Reading an antibody interface with glutaredoxin

An arginine projects from a loop of the target, the small redox protein glutaredoxin, toward the heavy chain of an antibody Fv. The surrounding site offers a hydrophobic patch, exposed backbone and a mixture of charges.

Target sequence: MADIMLYTLSTCGHCKRTKALLKECDVEYKSTDVDLLEGEEREETIAEVKKCNPRLSFPTLVIGDTVIVGFKENEIREALGK

Starting antibody: VH: QVQLQESGPGLVKPSETLSLTCTVSGFIDMSDGYHWVRQAPGKGLEWLGVISYFGEPVYNTPFTSRLTISVDTSKNQFSLKLSSVTAADTAVYYCARDDNAVPVHWGQGTLVTVSS VL: EIVLTQSPDFQSVTPKEKVTITCRASQSVSRDLHWYQQKPDQSPKLLIKHATELQSGIPSRFSGSGSGTDFTLTINSLEAEDAATYYCQQEYITSLTFGQGTKLEIK

Folding the sequences together gives this model.
Amino acid sequence: MADIMLYTLSTCGHCKRTKALLKECDVEYKSTDVDLLEGEEREETIAEVKKCNPRLSFPTLVIGDTVIVGFKENEIREALGK
Amino acid sequence: QVQLQESGPGLVKPSETLSLTCTVSGFIDMSDGYHWVRQAPGKGLEWLGVISYFGEPVYNTPFTSRLTISVDTSKNQFSLKLSSVTAADTAVYYCARDDNAVPVHWGQGTLVTVSS
Amino acid sequence: EIVLTQSPDFQSVTPKEKVTITCRASQSVSRDLHWYQQKPDQSPKLLIKHATELQSGIPSRFSGSGSGTDFTLTINSLEAEDAATYYCQQEYITSLTFGQGTKLEIK
Repeated sequence: MADIMLYTLSTCGHCKRTKALLKECDVEYKSTDVDLLEGEEREETIAEVKKCNPRLSFPTLVIGDTVIVGFKENEIREALGK
Repeated sequence: QVQLQESGPGLVKPSETLSLTCTVSGFIDMSDGYHWVRQAPGKGLEWLGVISYFGEPVYNTPFTSRLTISVDTSKNQFSLKLSSVTAADTAVYYCARDDNAVPVHWGQGTLVTVSS
Repeated sequence: EIVLTQSPDFQSVTPKEKVTITCRASQSVSRDLHWYQQKPDQSPKLLIKHATELQSGIPSRFSGSGSGTDFTLTINSLEAEDAATYYCQQEYITSLTFGQGTKLEIK
């Protein structure tokens, strides 16, 4: 099973749409609201996002080796096999 | 309602640095990207780069050595500096704000002429 | 680097005709392909995002189709105000590029 990680901002509408889609697809995933992090944890998390999305934009969804930037329903479903 | 306004000198001498500012009015969303795009007279659109509200720029490859994009969140401004300009850099420069990574809100553009 | 090639570069068109503009990507961009309209001395205006999604305020005579490498913008029953230059643009992953443009003029 591919690891799923979702990087979000707490007030981001497209991030909420992505979370809703993942729930609809009934998949397990980890997520974090980067804007609510502080100090070293925030810096480390930003560095994680930049490794896969240099634009540092949100949402950033990682499914195994696949990175999906922004809310893109069809691409997300294809990556999940749903 | 989001509005963007480009400002800066309209004339720049060869070998000098082109410097522009985009002022964003209205609500600033940290999830948005802010782009610079230019268009030489009679030519097509050329993407220069984007910066996040967190200040992390990404540049179009041909410009990586000459281009700096920065953000000043206290003033709701983002800036362009393009060094070592030539006549080939004469263009209308647009700033734009994206939605879901797609540039949607554009400024009116400002012509910068590179001439002695 | 992803190159977008539009066809045609230029087309002289008659009002009420159906007009088709194509955009071919050098590699798959999935559905991350967008269409803009630009009139003289104006900034670009987004028409279609994600290949098929018509933007608010854009007339329903505009539509988009395609995925992967081949995309089409269609103007069904052209109107005089549609004379403009049209650009496709991709934002797949982190890169952004524009096609070279298609200029439509009224006959």

The structures here are computed rather than measured, so every effect on binding is a prediction. Numbering is sequential along each chain, without an antibody numbering scheme. Antibody residues are marked heavy-chain or light-chain, and each mutant is compared with the parent, the best design so far.

Mutant 1. Valine goes in place of heavy-chain Met30, a CDR-H1 residue that only grazes target Leu9 and Asp35. Predicted affinity is about the same, and the parent stays. Valine rests more firmly against Leu9, but this small hydrophobic contact seems to add little.

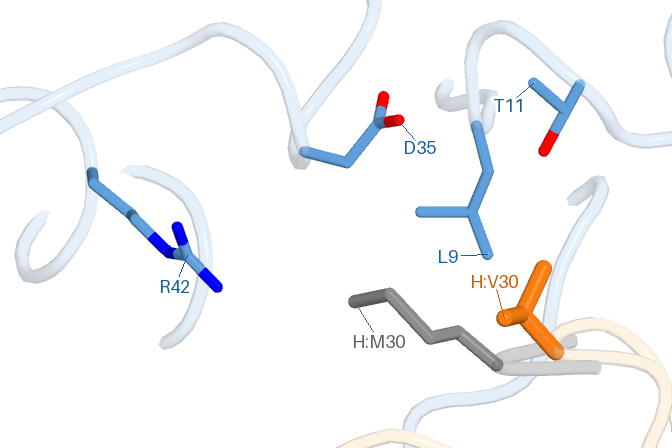
Valine (orange) in place of heavy-chain Met30 (gray), with target Leu9, Thr11, Asp35 and Arg42 (blue). Each close-up shows one of several predicted models, with close polar atoms joined by dashes; the text follows the consensus of the predictions, so the two can differ.

Mutant 2. Arginine goes in place of heavy-chain Ser52 in CDR-H2, where serine brushes target Arg55 and Leu56. The mutation is expected to hurt and is dropped. The arginine reaches target Ser57 but brings its positive charge close to Arg55. Light-chain Glu91 gains a backbone hydrogen bond to Arg55 while losing its salt bridge to target Lys72, and heavy-chain Val58 and light-chain Ser30 also lose contacts. Bulk and repulsion probably disturb the fit together.

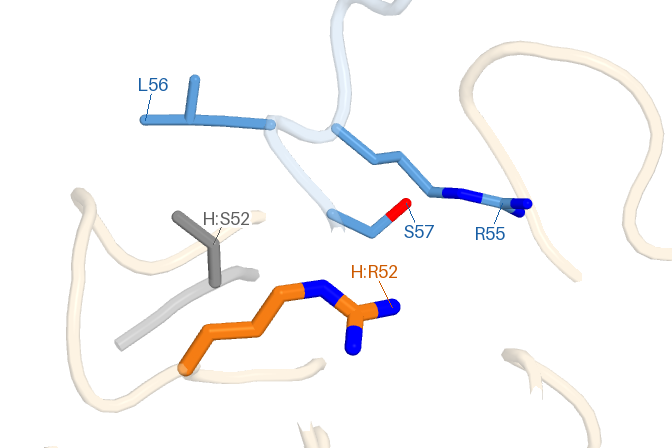
Arginine in place of heavy-chain Ser52, with target Arg55, Leu56 and Ser57.

Mutant 3. This mutant has leucine in place of heavy-chain Phe54, whose ring extends from CDR-H2 to target Leu9, Arg42, Ile46, Leu56 and Phe58. Predicted binding hardly changes, so phenylalanine remains. Leucine retains only Leu56 and Phe58, suggesting that a smaller hydrophobic side chain covers enough of this largely nonpolar patch.

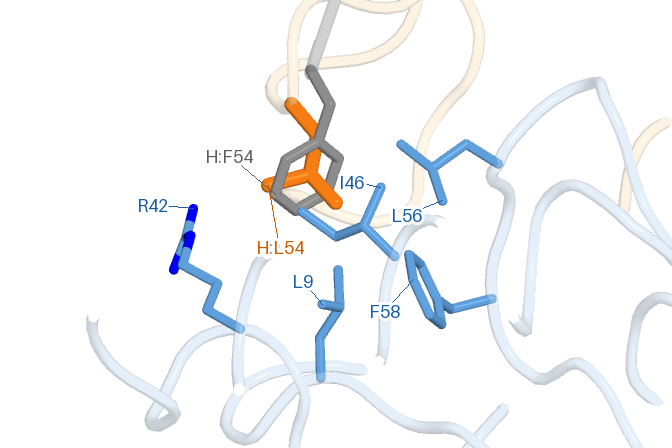
Leucine in place of heavy-chain Phe54, with target Leu9, Arg42, Ile46, Leu56 and Phe58.

Mutant 4. Arginine goes in place of heavy-chain Asn100 in CDR-H3. The asparagine nestles against target His14, Gly70 and Phe71 and hydrogen-bonds to the Phe71 backbone. Predicted affinity is far lower, and the parent stands. The model finds no reliable bound arrangement, so new contacts cannot be assigned. A long, charged side chain plausibly cannot fit where the short amide does.

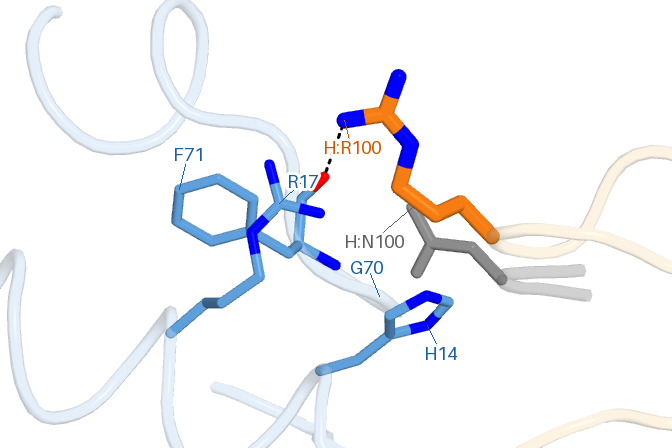
Arginine in place of heavy-chain Asn100, with target His14, Arg17, Gly70 and Phe71.

Mutant 5. Leucine is tried in place of heavy-chain Ser52, which lies just within reach of target Arg55 and Leu56. It is predicted to diminish binding and is set aside. Leucine presses against target Arg55 and Ser57. Since it carries no charge, crowding is a likelier common explanation than repulsion for this result and arginine's.

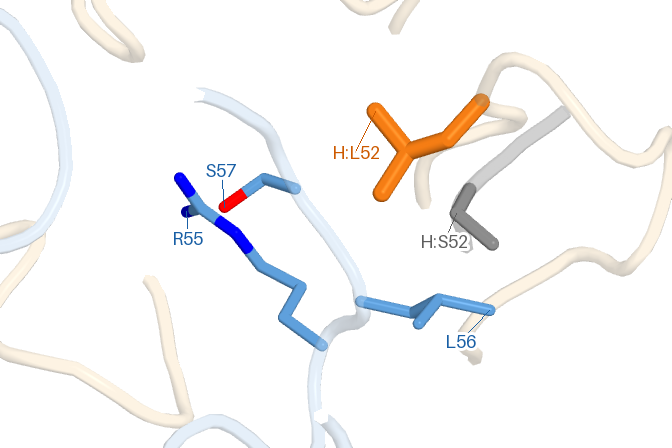
Leucine in place of heavy-chain Ser52, with target Arg55, Leu56 and Ser57.

Mutant 6. Leucine in place of heavy-chain Asn100 exchanges the amide bonded to target Phe71 for a hydrocarbon of similar size. By the model, this mutant is much less likely to bind, and asparagine stays. Its placement on the target is uncertain. Leucine's side chain cannot hydrogen-bond, which suggests that polarity matters here as well as size.

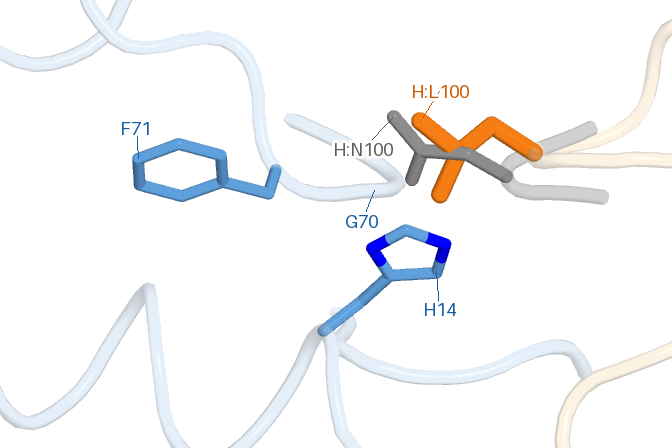
Leucine in place of heavy-chain Asn100, with target His14, Gly70 and Phe71.

Mutant 7. Methionine goes in place of heavy-chain Asn100, which contacts target His14, Gly70 and Phe71. Predicted affinity is lower, so the parent is retained. Again there is no dependable picture of the complex. Flexibility may explain why methionine costs less than leucine, although it cannot reproduce the amide's bonding.

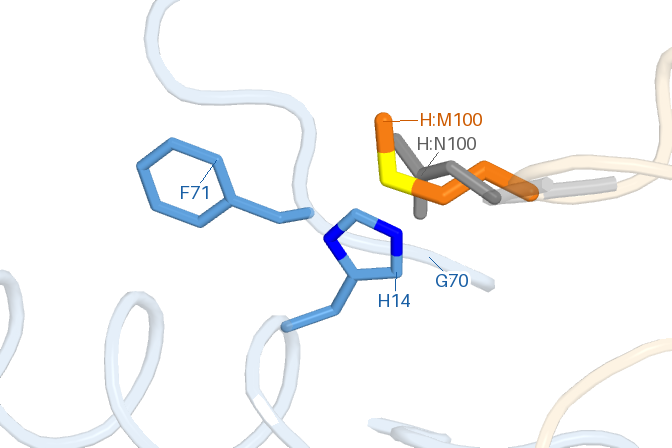
Methionine in place of heavy-chain Asn100, with target His14, Gly70 and Phe71.

Mutant 8. Phenylalanine in place of heavy-chain Asn100 introduces a ring where the amide meets target His14, Gly70 and Phe71. This is expected to hurt greatly and is discarded. The model cannot place the antibody with confidence. Despite its aromatic neighbors, the position probably lacks room for a rigid, nonpolar ring.

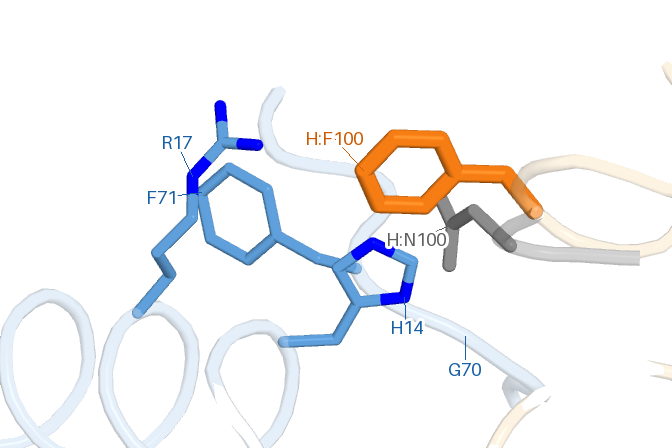
Phenylalanine in place of heavy-chain Asn100, with target His14, Arg17, Gly70 and Phe71.

Mutant 9. Valine goes in place of heavy-chain Ser52, which skims target Arg55 and Leu56. Predicted affinity holds level, and serine is kept. Valine makes the same faint contacts. Taken with arginine and leucine, this suggests that small size matters more here than serine's hydroxyl.

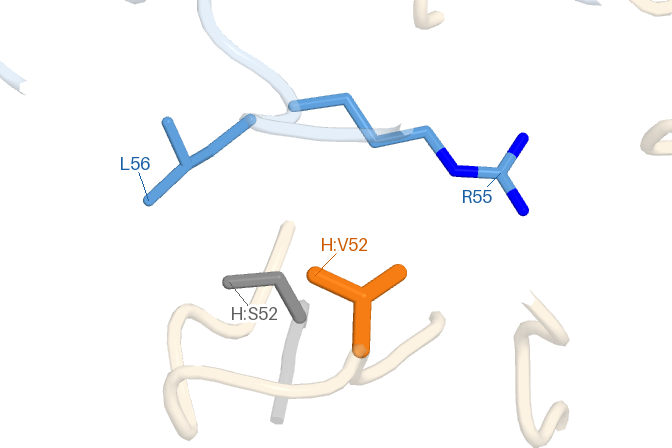
Valine in place of heavy-chain Ser52, with target Arg55 and Leu56.

Mutant 10. Proline goes in place of heavy-chain Ala101, a CDR-H3 residue in marginal contact with target Arg55. It is expected neither to help nor to hurt, leaving the parent unchanged. Proline leans on target Lys72. Neighboring heavy-chain Asn100 loses contact with target His14 and Gly70, and its hydrogen bond moves from the backbone of target Phe71 to that of Phe58. These gains and losses apparently cancel.

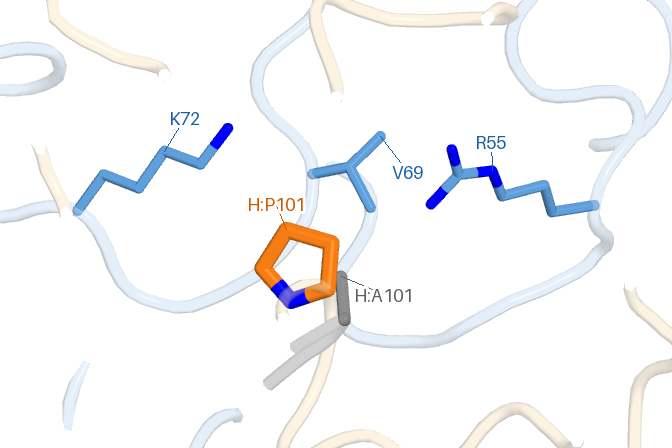
Proline in place of heavy-chain Ala101, with target Arg55, Val69 and Lys72.

Mutant 11. Isoleucine is tried in place of heavy-chain Asn100, the parent's partner for the target Phe71 backbone. It is predicted to diminish binding sharply and is not kept. No trustworthy bound structure emerges. Losing the amide is again a likely cause, perhaps compounded by isoleucine's branching close to the backbone.

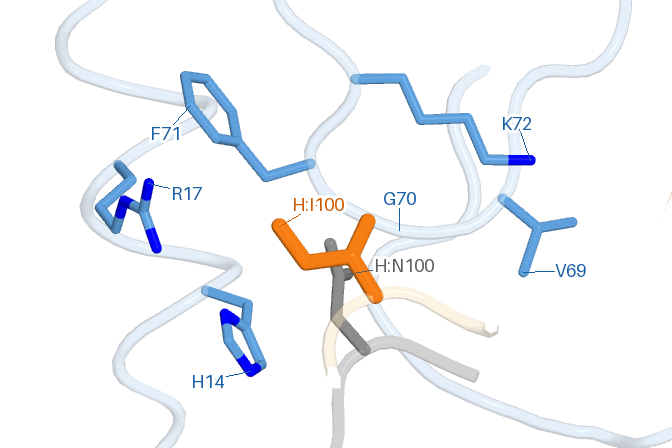
Isoleucine in place of heavy-chain Asn100, with target His14, Arg17, Val69, Gly70, Phe71 and Lys72.

Mutant 12. Tryptophan goes in place of light-chain Asp32 in CDR-L1, which forms a salt bridge with target Lys72 but sits near the similarly charged target Glu75. The mutant is less likely to bind, by the model, so aspartate stays. Tryptophan lies against both residues without pairing charges. Light-chain Ser30 also loses its hydrogen bond to Glu75, and light-chain Arg31 its salt bridge to target Glu78. The added surface apparently fails to repay those polar losses.

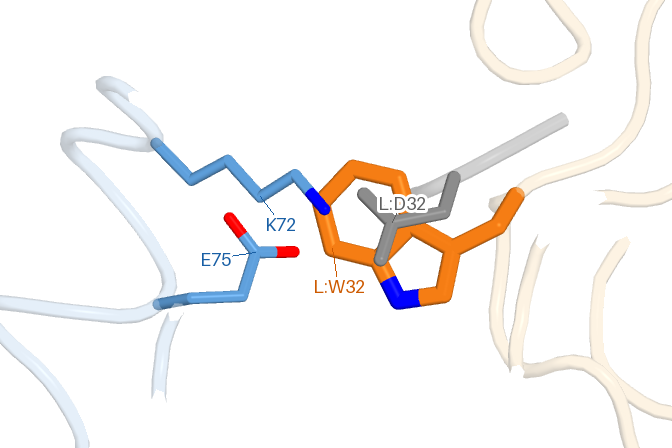
Tryptophan in place of light-chain Asp32, with target Lys72 and Glu75.

Mutant 13. This mutant carries glutamate in place of light-chain Ser30, a CDR-L1 residue hydrogen-bonded to target Glu75. Predicted affinity is essentially unchanged, as is the parent. The bond gives way to neighboring negative charges, which may be tolerated because water screens them.

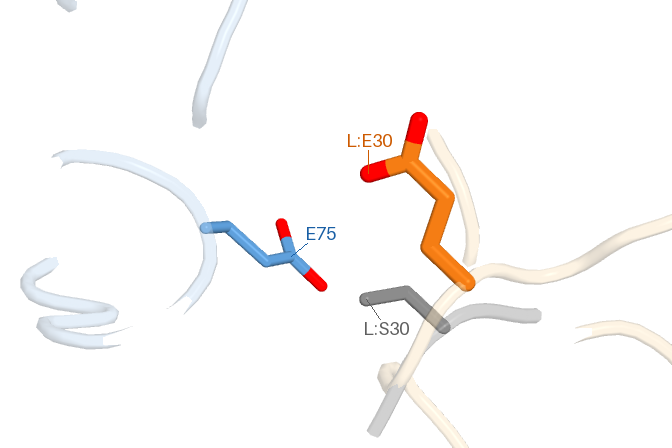
Glutamate in place of light-chain Ser30, with target Glu75.

Mutant 14. Glutamate goes in place of heavy-chain Asp98, a CDR-H3 residue with no consistent target contact. The mutation is predicted to boost binding, and this mutant becomes the parent. Glutamate forms a salt bridge with target Arg55, probably because its extra methylene brings the charge within reach. Heavy-chain Ser31 also gains a backbone-to-backbone hydrogen bond with target Phe58, which may contribute, while heavy-chain Phe54 loses touch with target Leu56.

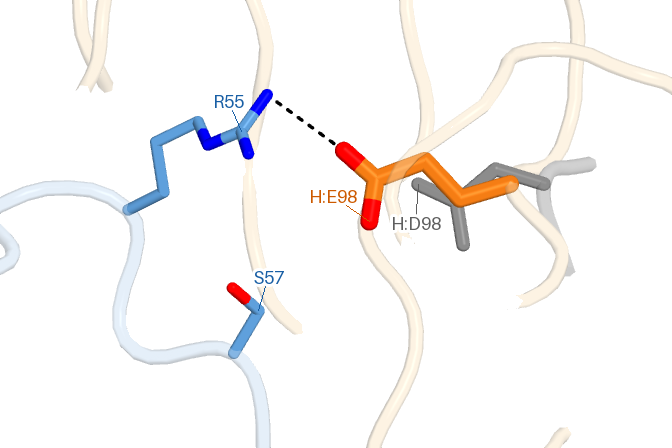
Glutamate in place of heavy-chain Asp98, with target Arg55 and Ser57.

Mutant 15. Serine goes in place of light-chain Tyr92 in CDR-L3, where tyrosine makes no lasting contact with the target. Predicted affinity is higher, and serine joins heavy-chain Glu98 in the parent. Serine itself only brushes target Arg55, but light-chain Ile93 now meets target Asn53 and Pro54, and heavy-chain Phe54 regains target Leu56. Light-chain Ser30 and His50 release target Glu75 and Lys72, respectively. Removing the bulky ring may let the loop settle closer.

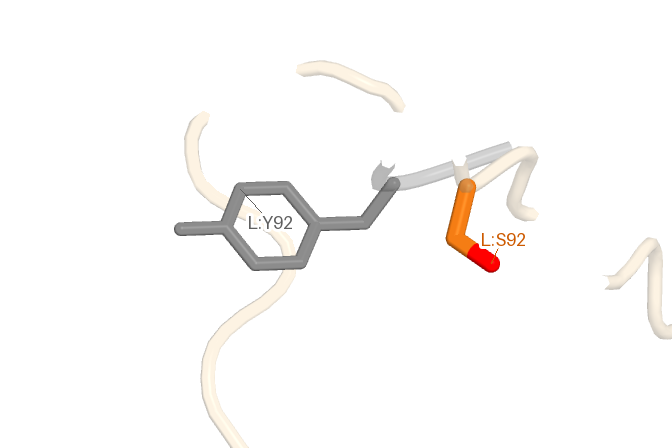
Serine in place of light-chain Tyr92, with no target residue close enough to draw.

Mutant 16. Methionine goes in place of light-chain Glu91, a CDR-L3 residue that now forms salt bridges with target Arg55 and Lys72. By the model, binding is about as likely as before, so glutamate remains. Methionine lies along Arg55, and heavy-chain Ala101 gains contact with target Val69. This packing may offset the lost charge pairs.

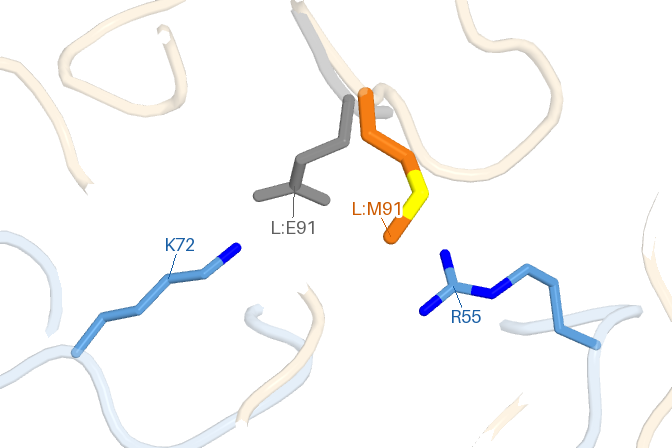
Methionine in place of light-chain Glu91, with target Arg55 and Lys72.

Mutant 17. Glycine goes in place of heavy-chain Asp32, a CDR-H1 residue without a stable target partner. The mutation is expected to help and is carried forward. Glycine has no stable partner either. Elsewhere, heavy-chain Ser52 and Glu56 settle against target Leu56, and Glu56 also against target Lys50. Heavy-chain Phe54 leaves Leu56, while light-chain Asp32 loses its packing against target Lys72 but keeps the salt bridge. Direct contacts do not explain the gain, though added backbone freedom might.

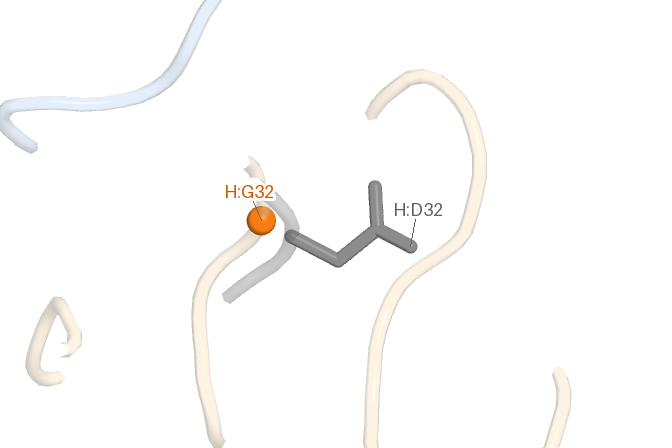
Glycine in place of heavy-chain Asp32, with no target residue close enough to draw.

The best design combines glutamate in place of heavy-chain Asp98, serine in place of light-chain Tyr92 and glycine in place of heavy-chain Asp32. Its predicted affinity is far higher than the starting antibody's, and its interface is modeled with confidence.

Final antibody: VH: QVQLQESGPGLVKPSETLSLTCTVSGFIDMSGGYHWVRQAPGKGLEWLGVISYFGEPVYNTPFTSRLTISVDTSKNQFSLKLSSVTAADTAVYYCAREDNAVPVHWGQGTLVTVSS VL: EIVLTQSPDFQSVTPKEKVTITCRASQSVSRDLHWYQQKPDQSPKLLIKHATELQSGIPSRFSGSGSGTDFTLTINSLEAEDAATYYCQQESITSLTFGQGTKLEIK

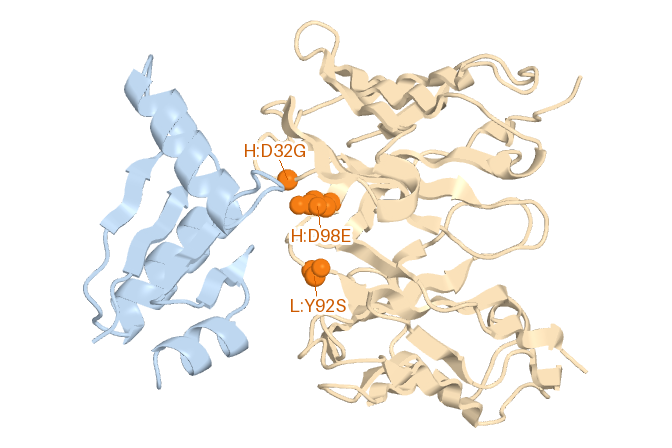
The final complex, with the target pale blue, the antibody pale orange and side chains that differ from the start as orange spheres.

Against this target, the predictions favor a compact, polar amide at heavy-chain 100, able to bond with the target backbone. Arginine and every hydrophobic replacement tried there lower predicted affinity. They also favor acids facing the target's positive charges: heavy-chain Glu98 for Arg55, light-chain Asp32 for Lys72 and, though untested by mutation, heavy-chain Glu56 for Lys50. Light-chain 91 accepts either glutamate or methionine.

For the hydrophobic patch around target Phe58, phenylalanine and leucine at heavy-chain 54 are predicted to serve about equally. Small residues are favored at heavy-chain 52, heavy-chain 32 and light-chain 92, probably because they let other residues, such as light-chain Ile93, approach the target. The predictions argue against bulk at heavy-chain 52, trading the light-chain Asp32 salt bridge for a large ring, and giving up heavy-chain Asn100.